A nanobody against the C2 domain of synaptotagmin-16

A protein surface that mixes hydrocarbon with charge poses a double problem: a binder must cover the nonpolar groups while leaving the polar ones either a partner or access to water. The C2 domain of human synaptotagmin-16 offers such a site, where leucine, proline and alanine lie among lysines, a histidine and acidic residues.

The target sequence is: KCGDLDVIFEYRAASQKLTVTIVRAQGLPDKDRSGVNSWQVHVVLLPGKKHRGRTNIQRGPNPVFREKVTFAKLEPRDVAACAVRFRLYAARKMTRERMMGEKLFYLSHLHPEGEMKVTL

The binder is a nanobody, and its starting sequence is: QLQLVESGGGLVQPGGSLRLSCEASGFTVSSYNMGWYRQAPGKQRELVAFIDIDGSTEYADSVKGRFTISRDNAKNTVYLQMNSLRPEDTAIYYCAAIAGVEEGLRFYWGKGTPVTVSS

In silico complex, binder last:
């Protein structure tokens, strides 16, 4: 466990779109422990890895992203067969990122509306 | 045209093993993302395992370390090796072929093969 990610899932059947809002991360290793203070979240729709998104880089021990990633053309009957993979990366000055944690969230387990916590 | 036929299900004791097979026709399994799903009575169909076109695999947390998905391109078949079976694994198991389209995914489902884990 390297921290928690606050997210919102919204599926709109009429438009066949799943929107994932990356709100913030909390409980991340501080600068003294990790040597990093810049963070980015990558979001992948599975299966297939074709559809993906990433947040801007945000700083701090509790970065706030408030960014949306939208996946289209998902039929209502197939949404529950999909999963979303979250990966938290420590951003560096070079092109080399370091993955700090990941979690696969199954869309068959969607909550009613509201923020939910994904433990990385 | 595109068809998936699952086999290998049955009744097995807890701790036992089964190997499920999914034989494809009308397409080449190496050209699709392939997955195994399961549905227990009264529950939604859930992901068990899938294998991407590049060969990378993903597993549900509940089966990780016990189940293995694999692909045999010569037989055009995808397998699910299920070890250390538990009563909670009882379900109808479905094979799926998944294509990425421009902005979404298209699923092609098999008919399913039942697995019962009971003493």
């Amino acid at each position: 466990k390297c921290g928690d990610l606050d997210v919102i899932f919204e599926y709109r059947a009429a438009s066949q779109k799943l929107t994932v809002t990356i709100v913030r991360a909390q409980g991340l290793p501080d600068k003294d422990r990790s040597g990093v203070n810049s963070w980015q979240v990558h979001v992948v729709l599975l299966p297939g890895k074709k559809h993906r998104g990433r947040t801007n880089i945000q700083r701090g021990p509790n970065p706030v992203f408030r960014e949306k990633v939208t996946f289209a053309k998902l039929e209502p009957r197939d949404v529950a067969a999909c999963a979303v993979r979250f990966r938290l990366y420590a951003a560096r000055k070079m092109t080399r990122e370091r993955m700090m944690g990941e979690k696969l969230f199954y869309l068959s387990h969607l909550h009613p509306e509201g923020e939910m916590k994904v433990t990385l | 045209q595109l068809q998936l036929v699952e086999s290998g299900g049955g009744l097995v004791q807890p701790g036992g093993s089964l190997r499920l097979s999914c034989e494809a026709s009308g397409f080449t399994v190496s050209s699709y993302n392939m997955g195994w799903y399961r549905q227990a009575p009264g529950k939604q169909r859930e992901l068990v395992a899938f294998i991407d076109i590049d060969g990378s695999t993903e597993y549900a947390d509940s089966v990780k370390g016990r189940f293995t998905i694999s692909r045999d391109n010569a037989k055009n078949t995808v397998y699910l090796q299920m070890n250390s079976l538990r009563p909670e694994d009882t379900a109808i198991y479905y094979c799926a072929a998944i294509a990425g389209v421009e902005e979404g995914l298209r699923f092609y489902w098999g008919k399913g093969t039942p697995v019962t884990v009971s003493s």

All structures and binding outcomes here are computed predictions of the interface, untested by experiment. Residues are numbered sequentially along each chain, without an antibody numbering scheme. Every replacement is made in the binder, and each mutant is compared with the parent, meaning the best design up to that point.

The first mutant combines Phe50Tyr in CDR2 with Leu105Trp in CDR3. In the parent, Phe50 rests on target Leu46 and Pro47, and Leu105 on target Leu45 and His51. With both replacements, the complex is predicted to be less stable. No reliable bound arrangement emerges, so contacts cannot explain the loss, and neither replacement can be blamed alone.

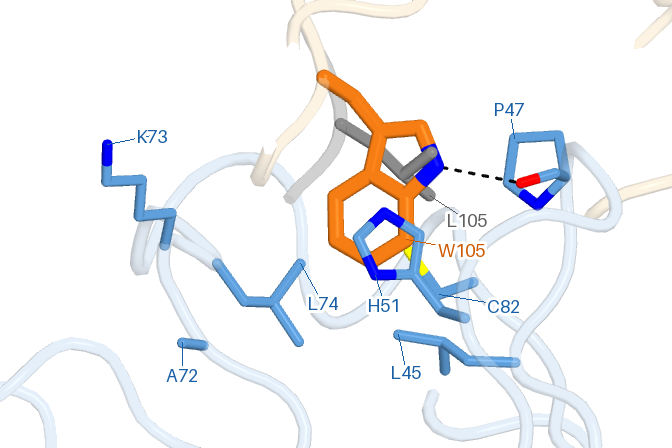
Leu105Trp near target Leu45, Pro47 and His51, with the old side chain gray, the new one orange and target residues blue. Each close-up shows one of several predicted models, with close polar atoms joined by dashes; the discussion ignores those that don't recur across predictions.

Phe50Trp comes paired with Ser56Ile, changing both the ring over target Leu46 and Pro47 and a CDR2 serine that hydrogen-bonds to target Lys49. This binder is predicted to grip about as well, and the parent stays. Trp50 keeps both ring contacts, while Ile56 only grazes the lysine. Each change may be tolerated, or their effects may cancel.

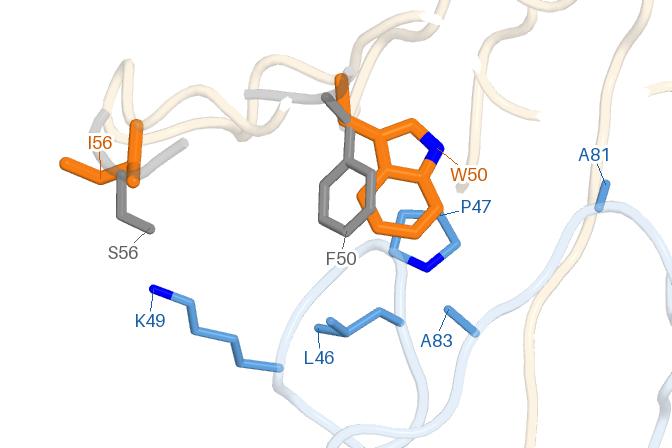
Phe50Trp and Ser56Ile with target Leu46, Pro47 and Lys49.

Asn33Ile replaces a CDR1 residue that scarcely reaches target Gly48. The computed verdict on binding is favorable, and this mutant becomes the parent. Ile33 lies against target Pro47 and Gly48. Covering this nonpolar stretch of loop apparently outweighs two losses elsewhere, the salt bridge from binder Asp52 to target Lys49 and the hydrogen bond from the backbone of binder Tyr59 to target Tyr106.

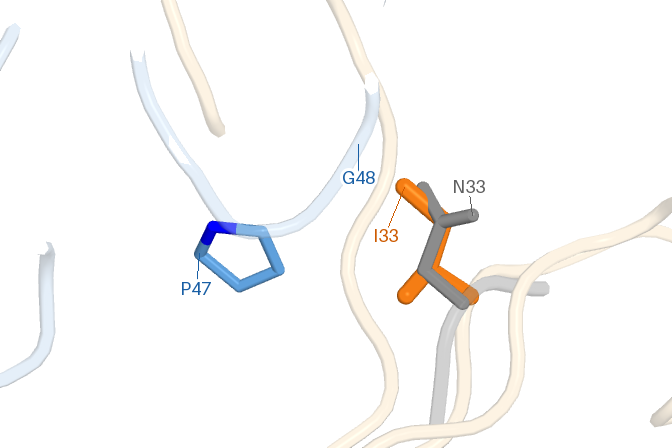
Asn33Ile beside target Pro47 and Gly48.

Ile33Met exchanges that isoleucine, seated on target Pro47 and Gly48, for an unbranched chain. Predicted binding is diminished. Methionine touches the same residues, so the contacts do not explain the difference, although a more flexible chain may cost more entropy to hold still.

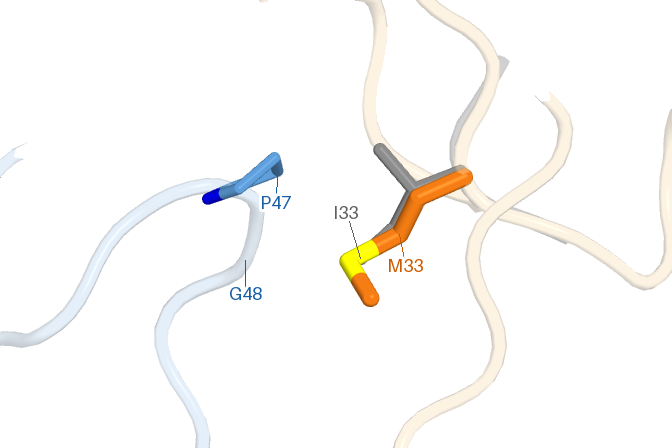
Ile33Met beside target Pro47 and Gly48.

Phe107His alters a CDR3 ring that sits among target Pro47, Asp78, Ala81 and Cys82. For this mutant, modelled binding is lower. His107 hydrogen-bonds to the aspartate through both side chain and backbone and still touches the alanine, but leaves the proline and cysteine. Binder Val101 and Gly104 also lose their hydrogen bonds to target His51, and binder Leu105 parts from target Leu45. The new polar bonds seem a poor trade for nonpolar packing.

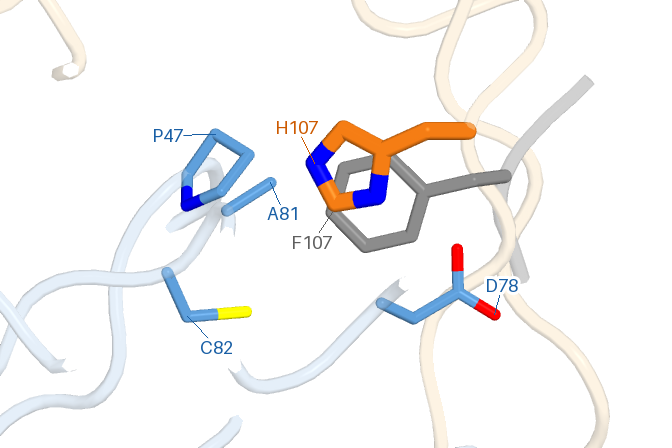
Phe107His among target Pro47, Asp78, Ala81 and Cys82.

Phe107Asn puts a small amide in place of the same ring, amid the same target residues. Predicted affinity is sharply reduced. The mutant cannot be placed on the target with confidence, but asparagine is plausibly too short and too polar to fill the vacated space.

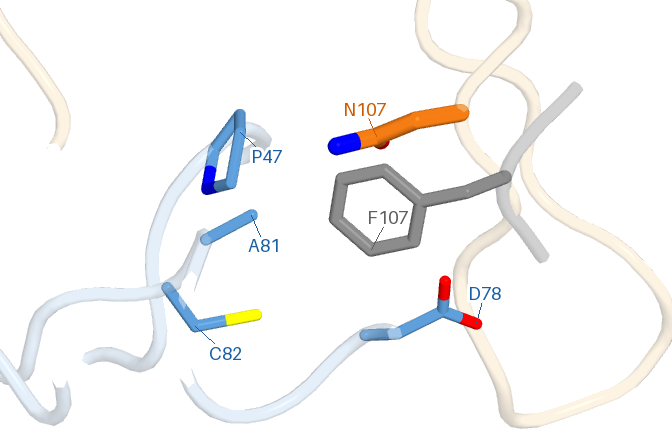
Phe107Asn with target Pro47, Asp78, Ala81 and Cys82.

Gly104Tyr adds a side chain where the CDR3 backbone hydrogen-bonds to target His51. Once the binder acquires it, the complex is expected to be less stable. Tyr104 leans on target Lys73, but both this position and binder Val101 lose their backbone bonds to the histidine. Glycine probably permits a close approach or a loop shape that tyrosine does not.

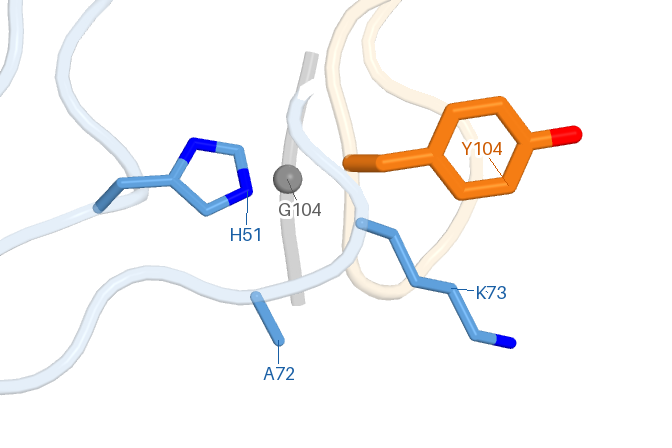
Gly104Tyr near target His51, Ala72 and Lys73.

Phe107Leu substitutes an aliphatic side chain for the ring that meets target Pro47, Asp78, Ala81 and Cys82. The binder is predicted to grip less well. Leu107 retains only the aspartate contact, while binder Ile33 loses target Pro47 and binder Leu105 loses target Leu45. A new salt bridge from binder Glu58 to target Lys49 does not compensate. Hydrophobicity alone seems insufficient here without the ring's size and flat shape.

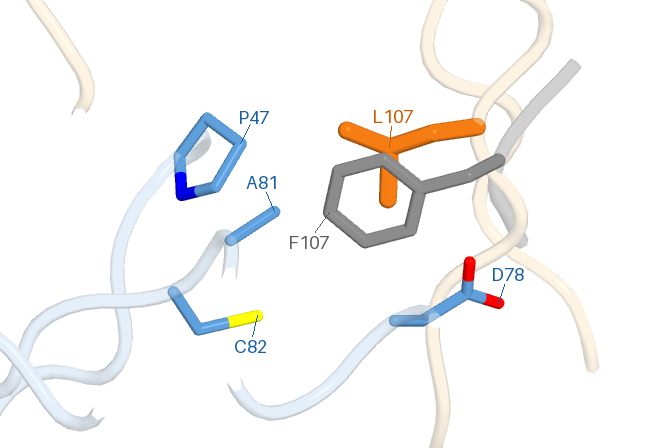
Phe107Leu with target Pro47, Asp78, Ala81 and Cys82.

Ile33Tyr and Phe50His together change the isoleucine on target Pro47 and Gly48 and the phenylalanine on target Leu46 and Pro47. The predicted effect on binding is unfavorable. Tyr33 keeps only the glycine contact, whereas His50 keeps both of its partners. Poorer cover of the proline or a more polar ring at position 50 could be responsible, and the pair does not separate them.

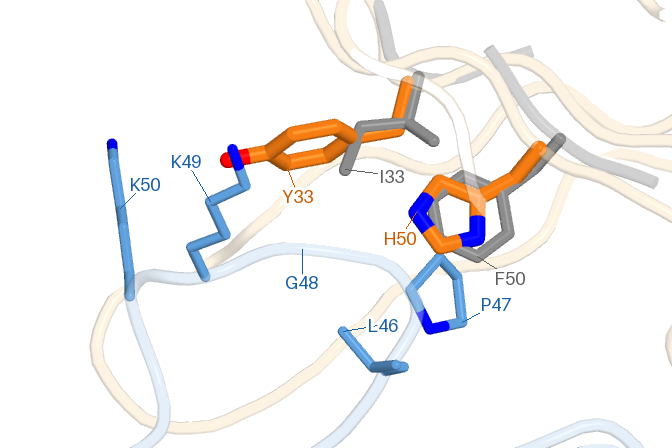
Ile33Tyr and Phe50His with target Leu46, Pro47 and Gly48.

Ser56Arg replaces the serine that hydrogen-bonds to target Lys49. In this mutant, computed binding is diminished. Arg56 makes only glancing contact with the lysine. The earlier Ile56 double mutant gives up the same bond at no net cost, so bringing two positive charges together may be the greater difficulty.

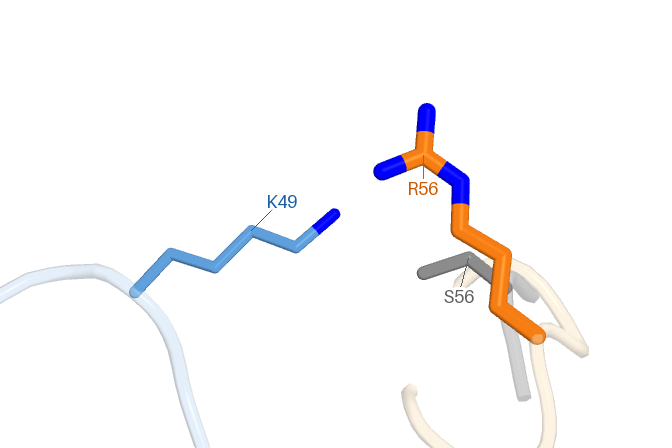
Ser56Arg beside target Lys49.

Glu103Gly removes the side chain of a CDR3 residue that lies against target Ala72 and Lys73 and shares a backbone hydrogen bond with that alanine. Predicted binding is higher, and the replacement is carried forward. Gly103 keeps the bond, binder Gly104 now also pairs with the alanine's backbone, and binder Val101 settles against target Lys73. The freedom of glycine likely lets the loop fit more closely along the target strand.

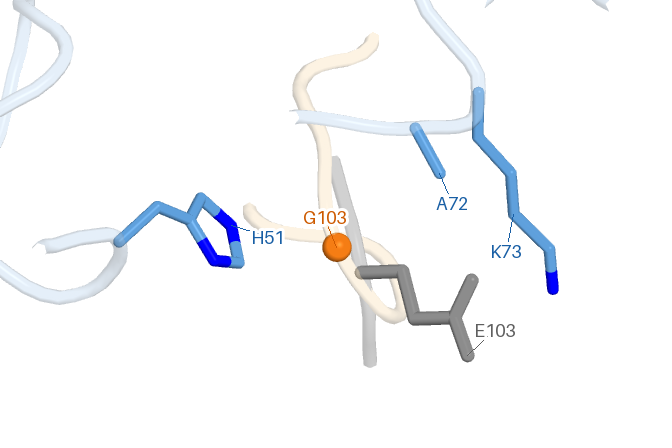
Glu103Gly near target His51, Ala72 and Lys73.

Phe107Arg brings a positive charge to the position that contacts target Pro47, Asp78, Ala81 and Cys82. Computed affinity is greatly reduced, and no dependable binding geometry is found. Although arginine could in principle pair with the aspartate, its charge probably suits the otherwise nonpolar surroundings badly.

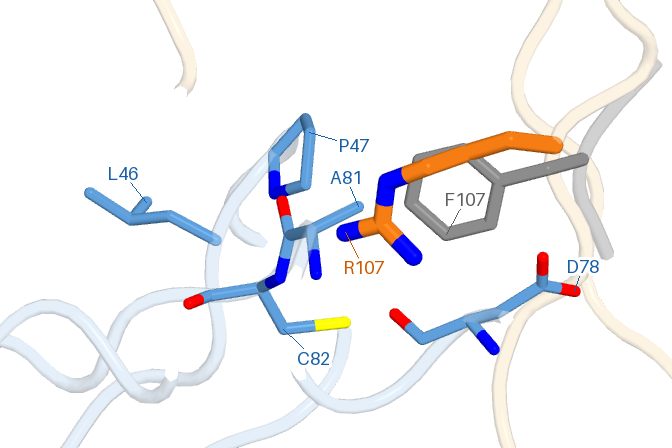
Phe107Arg, overlaid on the parent's pose, with target Pro47, Asp78, Ala81 and Cys82.

Ile98Pro and Leu105Val both fall in CDR3, where the isoleucine touches target Pro47 and the leucine touches target Leu45 and His51. With this pair, the modelled complex is much less stable. Its structure is too uncertain to read for contacts. Proline may distort the base of the loop and valine may be too short for its partners, but their shares of the loss are unknown.

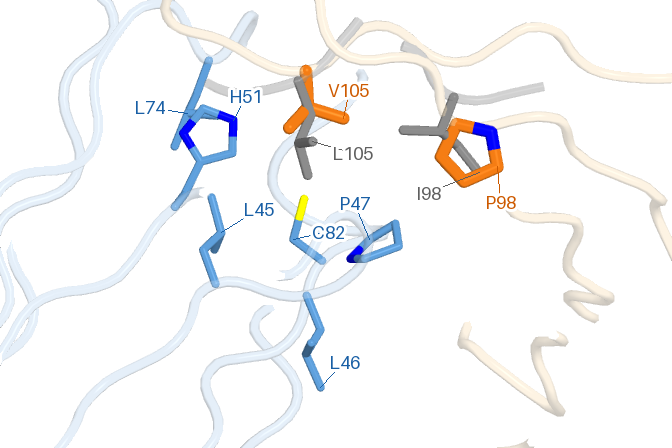
Ile98Pro and Leu105Val with target Leu45, Pro47 and His51.

Ala99Gln and Gly100Ser change neighboring CDR3 residues. The alanine has no persistent contact with the target, and the glycine just brushes target His51. This binder is predicted to grip better, and both replacements enter the parent. Ser100 hydrogen-bonds to the histidine, while Gln99 still finds no lasting partner. The new bond is a plausible cause, though an indirect contribution from the glutamine cannot be excluded.

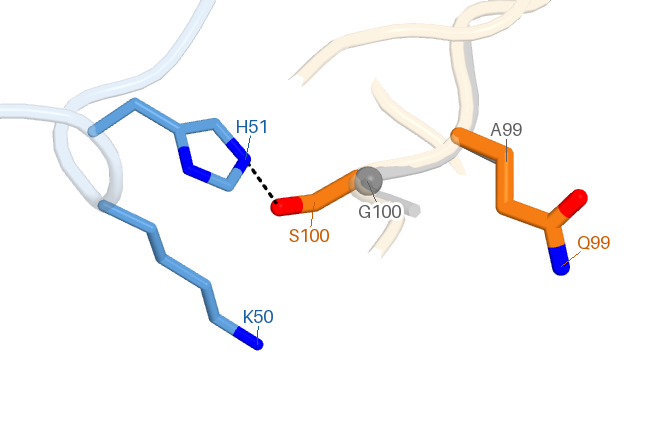
Ala99Gln and Gly100Ser near target Lys50 and His51.

Val101Tyr enlarges a residue that rests on target Lys73 and bonds through its backbone to target His51. The computed verdict on binding is unfavorable. Tyr101 keeps both interactions, and binder Gln44 and Ala60 gain contact with target Ala80 and Tyr106, respectively. However, binder Gly103 and Gly104 lose their backbone pairing with target Ala72, suggesting that the bulky ring shifts the loop off the strand.

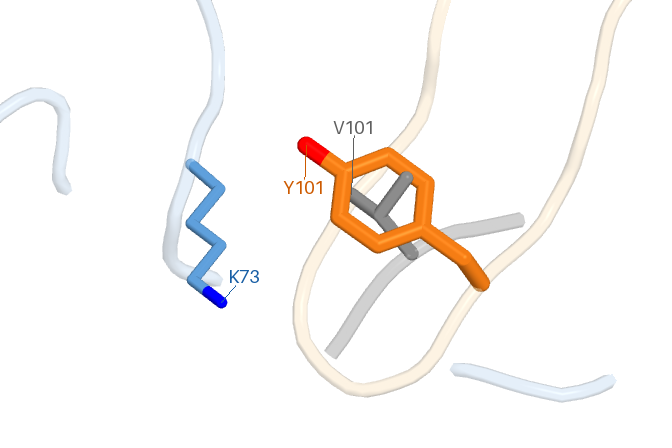
Val101Tyr beside target Lys73.

Ser100Asn exchanges the serine bonded to target His51 for a longer residue with an amide. Predicted binding is enhanced, and this mutant becomes the parent. Asn100 maintains the hydrogen bond and also lies against target Lys50, so its extra reach probably adds contact without sacrificing the polar partner.

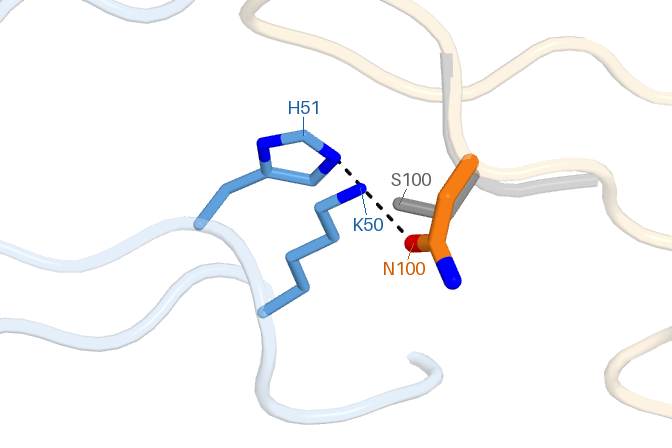
Ser100Asn near target Lys50 and His51.

Glu58Gln neutralizes a CDR2 residue that forms a salt bridge with target Arg85. Modelled binding is about steady, and the parent is retained. Gln58 only skims target Leu46, Arg85 and Leu104, and binder Leu105 loses contact with target Pro47. The bridge seems to contribute little net energy, as is common when an ion pair must compete with water.

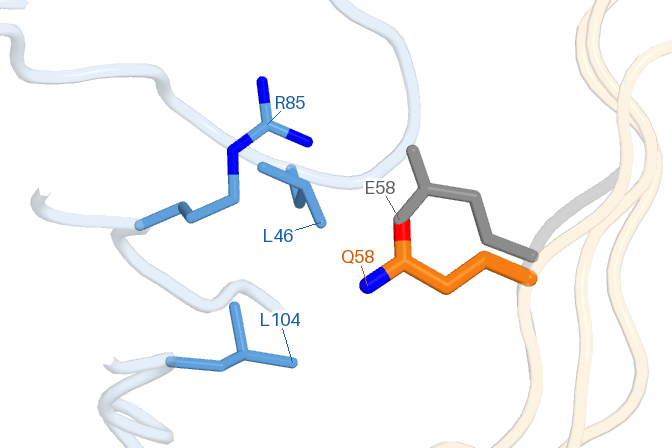
Glu58Gln with target Leu46, Arg85 and Leu104.

Phe50Met replaces a ring that in this parent spans target Leu46, Pro47 and Gly48. Predicted affinity is reduced. Met50 holds only the proline, and the salt bridges from binder Asp54 to target Lys49 and from binder Glu58 to target Arg85 disappear. A broad ring likely covers this surface and steadies CDR2 better than a flexible chain.

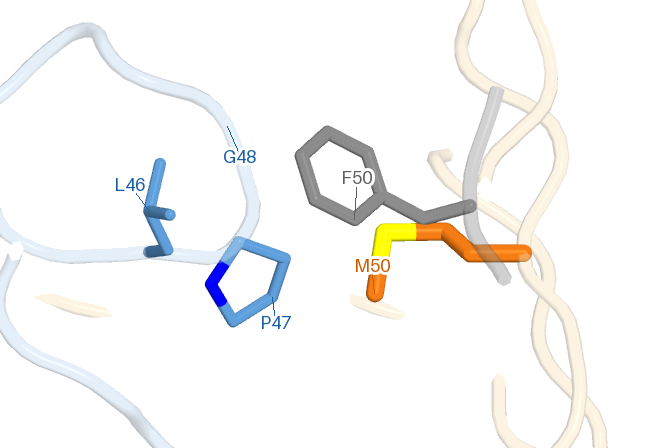
Phe50Met beside target Leu46, Pro47 and Gly48.

The best design overall carries Asn33Ile, Ala99Gln, Gly100Asn and Glu103Gly. It is predicted to bind far better than the starting nanobody, and its interface is modelled with confidence.

Its sequence is: QLQLVESGGGLVQPGGSLRLSCEASGFTVSSYIMGWYRQAPGKQRELVAFIDIDGSTEYADSVKGRFTISRDNAKNTVYLQMNSLRPEDTAIYYCAAIQNVEGGLRFYWGKGTPVTVSS

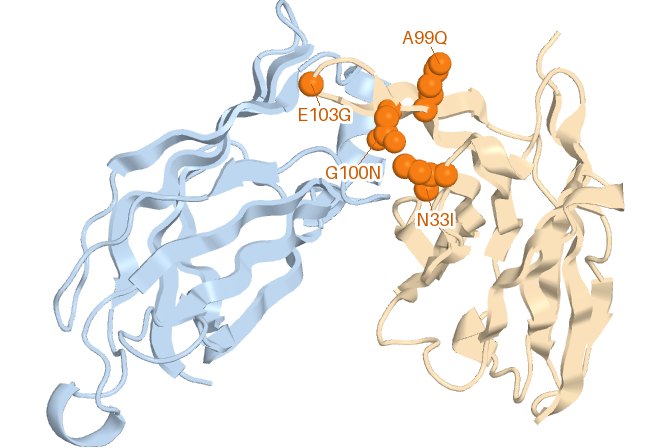
The whole complex, with the target pale blue, the binder pale orange and side chains that differ from the start as orange spheres.

The predictions favor a binder that surrounds target Pro47 with well-fitted nonpolar side chains: isoleucine at position 33, a large aromatic ring at 50 and phenylalanine at 107, where histidine and leucine do worse and asparagine and arginine far worse. Binder Ile98 and Leu105 belong to the same cluster, though neither is varied alone. Framework Tyr37 and Trp109 of the binder, both untested, cover target Ala81.

Beside this cluster, the predictions favor a CDR3 whose backbone can hydrogen-bond to target His51 and Ala72, with glycines at binder positions 103 and 104, a compact valine at 101 and a hydrogen-bonding asparagine at 100. The charge at binder position 58 appears dispensable. The changes to avoid are bulky rings at 101 or 104, a flexible methionine at 33 or 50, arginine at 56 beside target Lys49 and, above all, loss of the phenyl ring at 107.